The starting design is a 63-residue helical minibinder, set against a bacterial RNA 2',3'-cyclic phosphodiesterase.

Target sequence: MKTVRAFLAVPVDEKIVAAAQLVQRELAQRLPEVHWVAPQTMHLTLKFFGAIPQEKCARIMALMPLLAPRLTAFDTSITGLGVFPSPRRATVFWLGMGNLAAFRRLHAATEDSLAAAGIDRDPRPYTPHLTLGRSKKPLDLSGGLLEKYRHISCEKTRAEKLVLFESRLQPQGAVHLPILSVALTGKGEI

Starting binder: MTLREELFQAAYEISKENGVPPEEFEKLFAKFKSEIDFEDFEDAFSVEELYEFFADFLEDYLK

The binder's fourth helix lies across the target's strands, reaching Phe48, Arg134 and Leu169, among others. Its first helix sits by the target's Thr3 and Arg5, while its third helix and the following loop cover the target's Phe84, Pro85, Thr91 and Val92. All structures and outcomes here come from prediction, not experiment, and real binding may differ. Each mutant is compared with the parent sequence, the best design up to that point.

## E35D

E35D is predicted to be harmless, scoring level with the parent sequence, and is not kept. Glu35, in the binder's second helix, forms a salt bridge with the target's Lys136, which the shorter aspartate only grazes. The bridge seems dispensable, although new ones to the target's Arg89 and Arg124 may mask its loss.

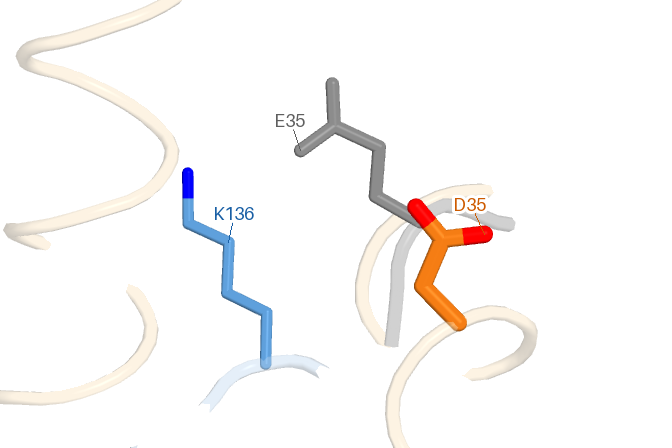
E35D beside the target's Lys136, with the old side chain in gray, the new one in orange and target residues in blue. Throughout, dashed lines are the polar contacts of just the one model drawn; only those that persist from model to model count as bonds in the text.

## E17G and D40Q

With E17G and D40Q, predicted binding is much weaker. Glycine in the first helix gives up Glu17's salt bridge to the target's Arg5, while Gln40 in the third gains a hydrogen bond to the target's Arg89. The lost charge pair and glycine's poor helix propensity are plausible causes, but the two mutations cannot be separated.

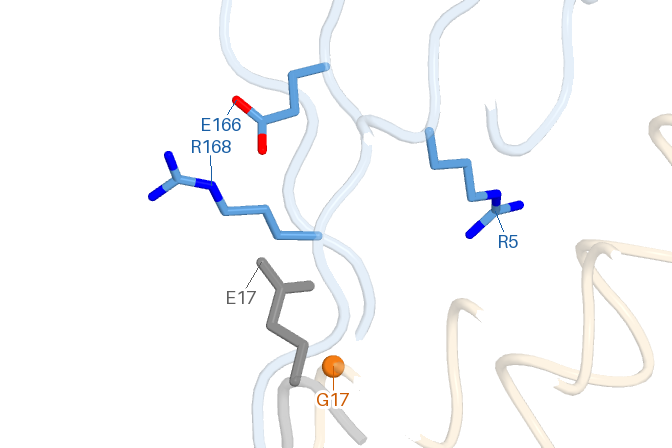
E17G with the target's Arg5, Glu166 and Arg168.

## F45Y

The F45Y mutant scores about the same as the parent sequence, which stays. In the loop before the binder's fourth helix, Phe45 rests against the target's Phe84, Pro85 and Val92. Tyrosine loses the Phe84 contact, keeps the others and hydrogen bonds to the target's Thr91, apparently an even trade.

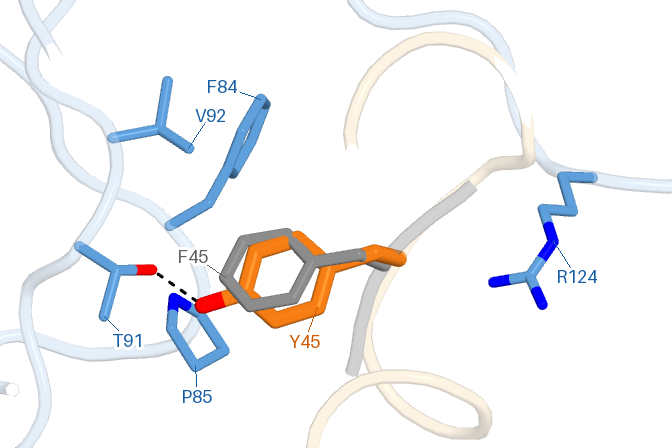
F45Y among the target's Phe84, Pro85, Thr91, Val92 and Arg124.

## D37Q and E59W

D37Q with E59W comes out far behind in the prediction. The binder's loop residue 37 goes from no stable contact to brushing the target's Arg89. In the fourth helix, Glu59 lies against the target's Leu169 and Gly173, whereas tryptophan meets Gln170 and Pro171 and hydrogen bonds to the latter's backbone. The binder shifts and its first helix loses contacts, perhaps to accommodate the large ring, though neither mutation is tested alone.

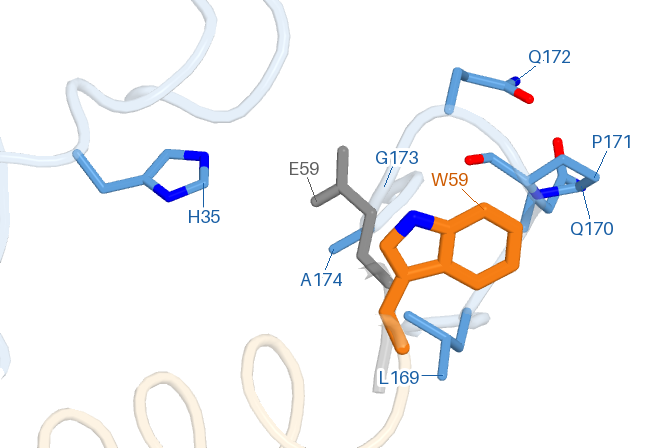
E59W with the target's His35 and the stretch from Leu169 to Ala174.

## E17Q and F45E

Together, E17Q and F45E are predicted to be harmful. Neutral Gln17 does not hold the target's Arg5, and Glu45 retains only Phe84 from the target patch that the ring covered. Removing a salt bridge and placing a charge on a nonpolar surface could each be costly.

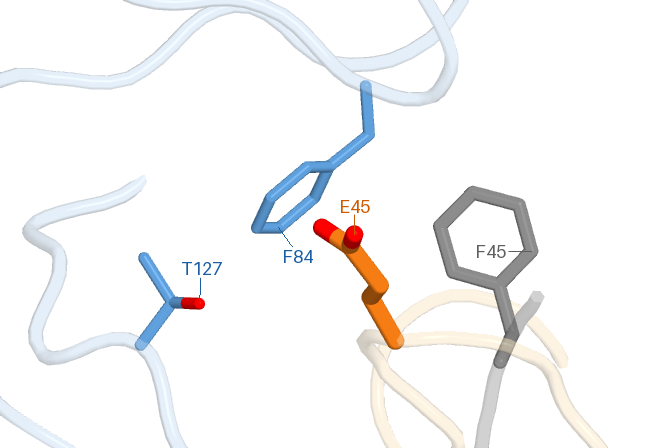
F45E near the target's Phe84 and Thr127, with the old binder laid onto the new pose.

## V47G and L58F

The mutant carrying V47G and L58F scores below the parent sequence. Both mutations thin the fourth helix's hydrophobic contacts: Gly47 scarcely reaches the target's Phe48, where valine nestled, and Phe58 fails to take up leucine's contact with the target's Leu169. Glycine may also loosen the helix, so the cost could come from either site.

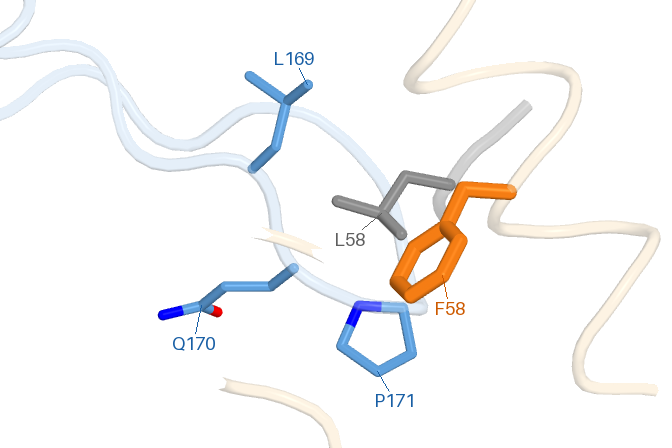
L58F near the target's Leu169, Gln170 and Pro171.

## E52I

E52I makes predicted binding far weaker. Isoleucine still lies against the target's Arg134, as the fourth helix's glutamate did, but the binder shifts and its Glu13 lets go of the target's Thr3. An acid probably suits this spot beside arginine much better than a branched hydrocarbon does, even without a steady salt bridge.

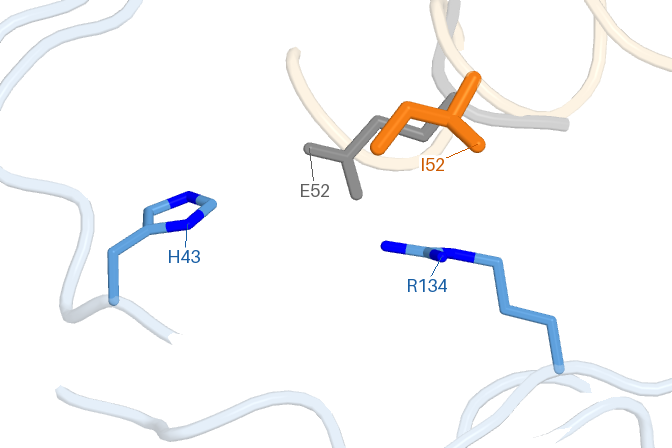
E52I beside the target's His43 and Arg134.

## I36V and D60E

The conservative pair I36V and D60E is inferior by the score. Val36 preserves the second helix's contact with the target's Lys136, and the longer Glu60 turns a glancing touch on that lysine into a salt bridge. These local changes do not explain the decline, though the first helix does lose its hold on the target's Thr3 and Arg168.

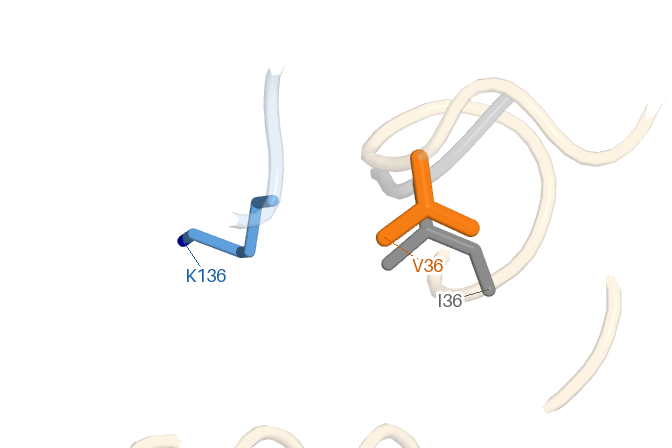
I36V beside the target's Lys136.

## E13L and D37E

E13L with D37E comes out behind in the prediction. The first helix's Glu13 hydrogen bonds to the target's Thr3 and touches Ala51; leucine lies against Thr3 and Arg5 but cannot make that bond. The binder's Glu37 gains a salt bridge to the target's Arg89. The lost polar contact may matter more than the new one, but the pairing leaves this open.

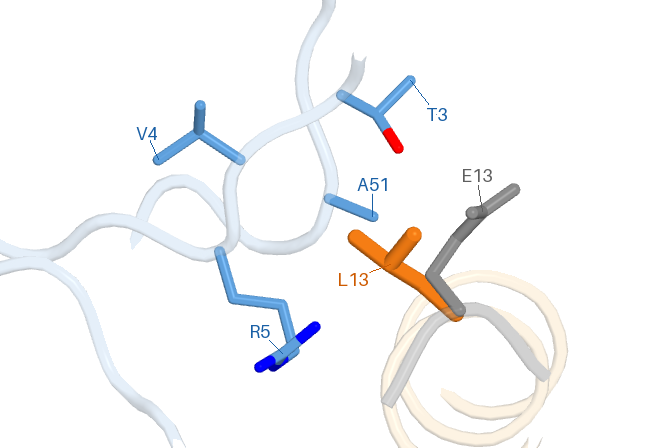
E13L with the target's Thr3, Val4, Arg5 and Ala51.

## E59K

Predicted binding is weaker with E59K. Glutamate sits against the target's Leu169 and Gly173, while lysine only skims them and their neighbours Pro171 and Gln172. With the tryptophan mutant, this suggests that the original fit is worth keeping. Lysine also brings positive charge to an already basic target face.

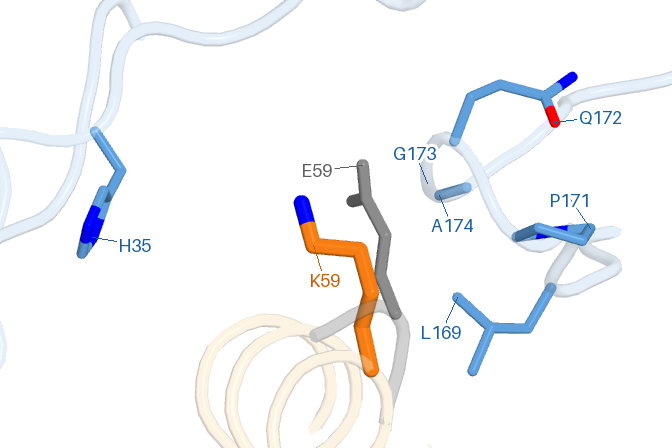
E59K near the target's His35, Leu169 and Pro171 through Ala174.

## D56S

D56S scores far below the parent sequence. Asp56, in the binder's fourth helix, touches the target's His35 and forms a salt bridge with Arg134. The small, neutral serine keeps neither contact, and leaving both residues unattended probably accounts for the drop.

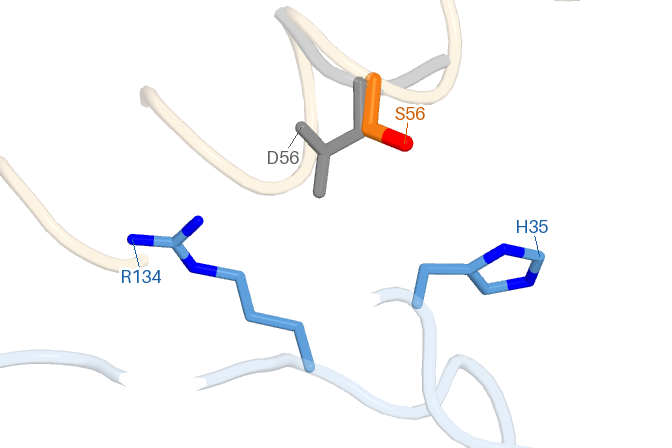
D56S facing the target's His35 and Arg134.

## D56W

D56W leaves predicted binding essentially unchanged and is not adopted. Tryptophan gives up the salt bridge but spreads over the target's His35, Arg134, Ser135 and Lys136. Aromatic rings pair well with basic side chains, and this broad contact apparently substitutes for the charge in a way serine cannot.

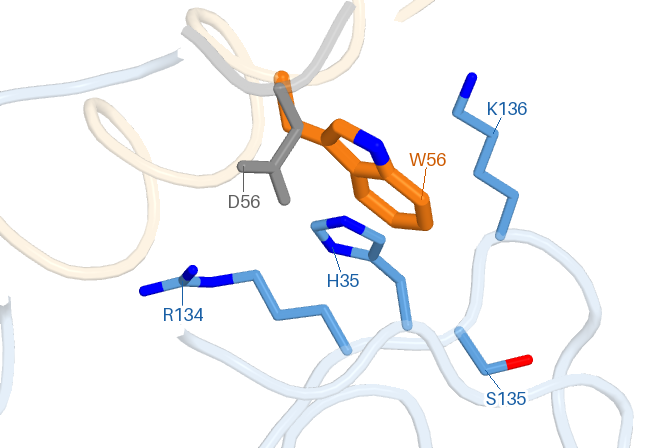
D56W with the target's His35, Arg134, Ser135 and Lys136.

## D56E

D56E is predicted to be harmful. Glutamate retains both of aspartate's contacts and adds a hydrogen bond to the target's His35, so the local contacts give no explanation. The binder's Glu13 loses some contact with the target's Thr3, but that also happens in the harmless tryptophan mutant. Charge alone does not seem to decide this position.

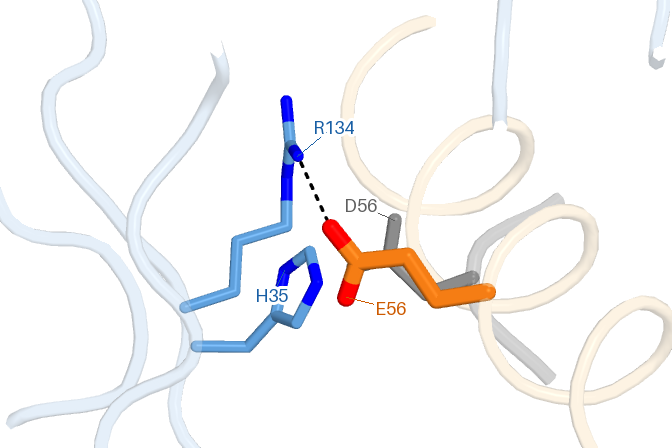
D56E beside the target's His35 and Arg134.

## P21S and F53L

The mutant with P21S and F53L comes out ahead in the prediction and becomes the parent sequence. The binder's loop residue 21 has no lasting target contact in either form. In the fourth helix, leucine keeps phenylalanine's contacts with the target's Thr91 and Arg134 but drops Val92 and Ser135. Elsewhere, the binder's Glu6 and Asp37 gain salt bridges to the target's Arg124 and Arg89, and its Phe41 reaches the target's Pro85. A smaller side chain may let the binder settle, or serine may relax the loop; neither can be credited alone.

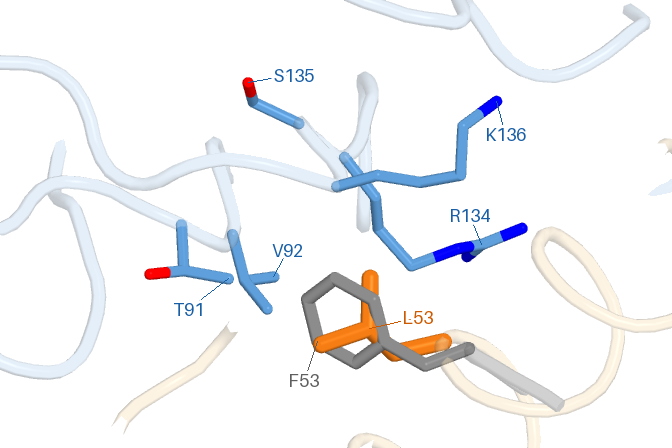
F53L among the target's Thr91, Val92, Arg134, Ser135 and Lys136.

## E52K and L58F

Against the new parent sequence, E52K with L58F is far inferior by the score. The binder's Glu52 now hydrogen bonds to the target's His176; lysine bonds to His43 instead and remains against Arg134, positive beside positive. Phe58 this time keeps the contact with the target's Leu169. Given the isoleucine result, losing the acid at 52 is the likelier cause, although L58F may contribute.

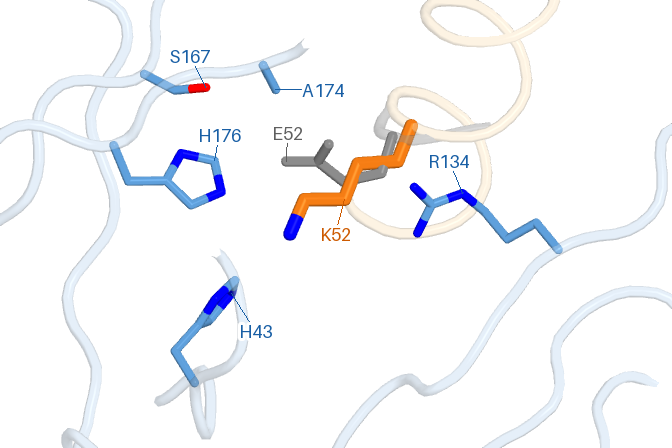
E52K with the target's His43, Arg134, Ser167, Ala174 and His176.

## A44Y

A44Y weakens predicted binding. Alanine and tyrosine both meet the target's Pro85 from the third helix, but with tyrosine the binder's Phe41, Phe45 and Leu53 lose contacts with the target's Arg89, Pro85 and Thr91, respectively. The ring seems to crowd its neighbours without reaching anything new.

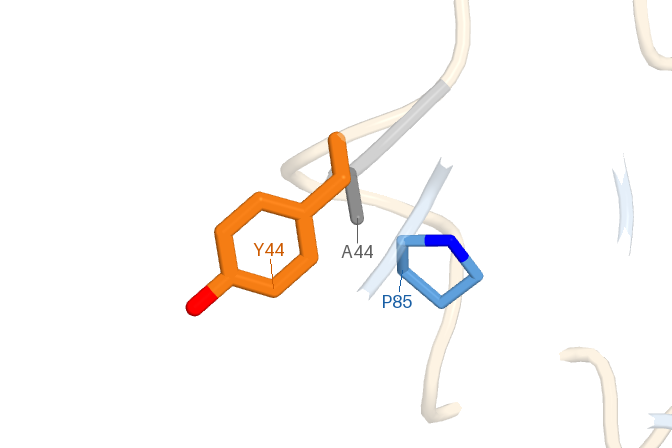
A44Y against the target's Pro85.

## L3R

L3R is predicted to be helpful and is carried forward. Leu3, early in the first helix, only brushes the target's Arg124, and arginine puts a like charge near it, which does not explain a gain. Farther off, the binder's Glu52 trades its hydrogen bond to the target's His176 for a salt bridge with Arg134, while its Glu49 loses contacts with the target's Val92 and Thr131. The benefit may be indirect.

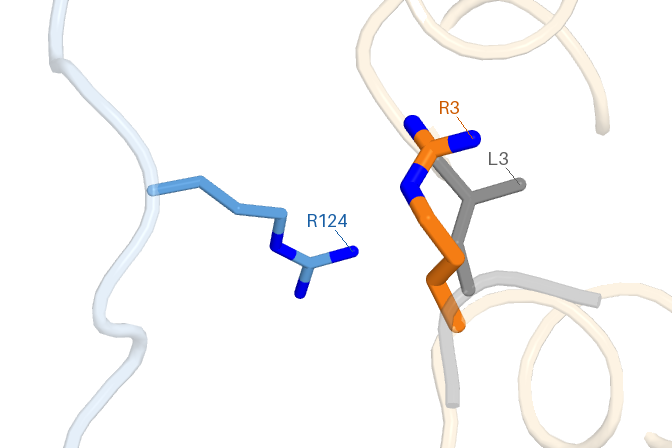
L3R near the target's Arg124.

## The resulting design

The best design overall carries L3R, P21S and F53L. It scores far above the starting design, and its interface is predicted with confidence.

Final binder: MTRREELFQAAYEISKENGVSPEEFEKLFAKFKSEIDFEDFEDAFSVEELYELFADFLEDYLK

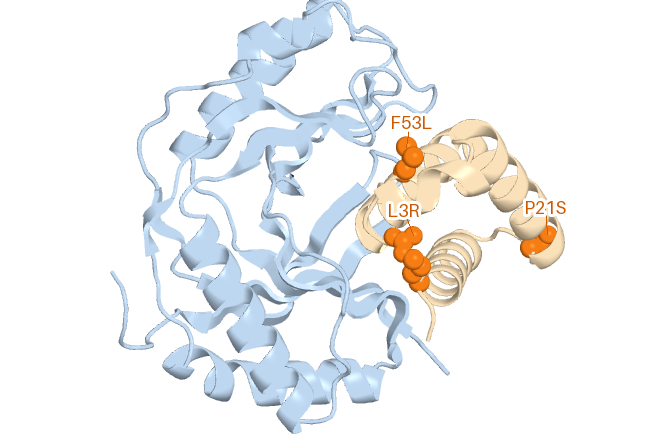
The whole final complex, with the target in pale blue, the binder in pale orange and the side chains that differ from the start as orange spheres.

## What this target wants

The predictions favor an acidic fourth helix against the target's basic and histidine-rich surface. The clearest evidence is at the binder's Glu52 and Asp56, both of which pair with the target's Arg134 in the final design. Keep glutamate at 52. At 56, aspartate or a broad tryptophan ring serves, while serine and even glutamate score lower. The binder's Glu48, Glu49 and Tyr51 add hydrogen bonds to the target's His43, Thr45, His129 and Ser167, though none is varied here.

Around that centre, the predictions favor an aromatic residue at binder position 45 and a small one at 44 by the target's Pro85, with Glu59 against the target's Leu169. Evidence from paired mutations only also supports keeping the binder's Glu13 on the target's Thr3, Glu17 on Arg5, Val47 on Phe48 and Leu58 on Leu169. Leucine at 53 with serine at 21 is favored as a pair, and arginine at 3 for reasons that remain unclear.

The predictions argue against bulk at 44, lysine at 59 and losing the acid at 52, and more tentatively against glycine in the contacting helices. Extra salt bridges to the target's Arg89 or Lys136 are a poor guide, since they also appear in lower-scoring mutants. Judge each mutation by what happens across the whole interface.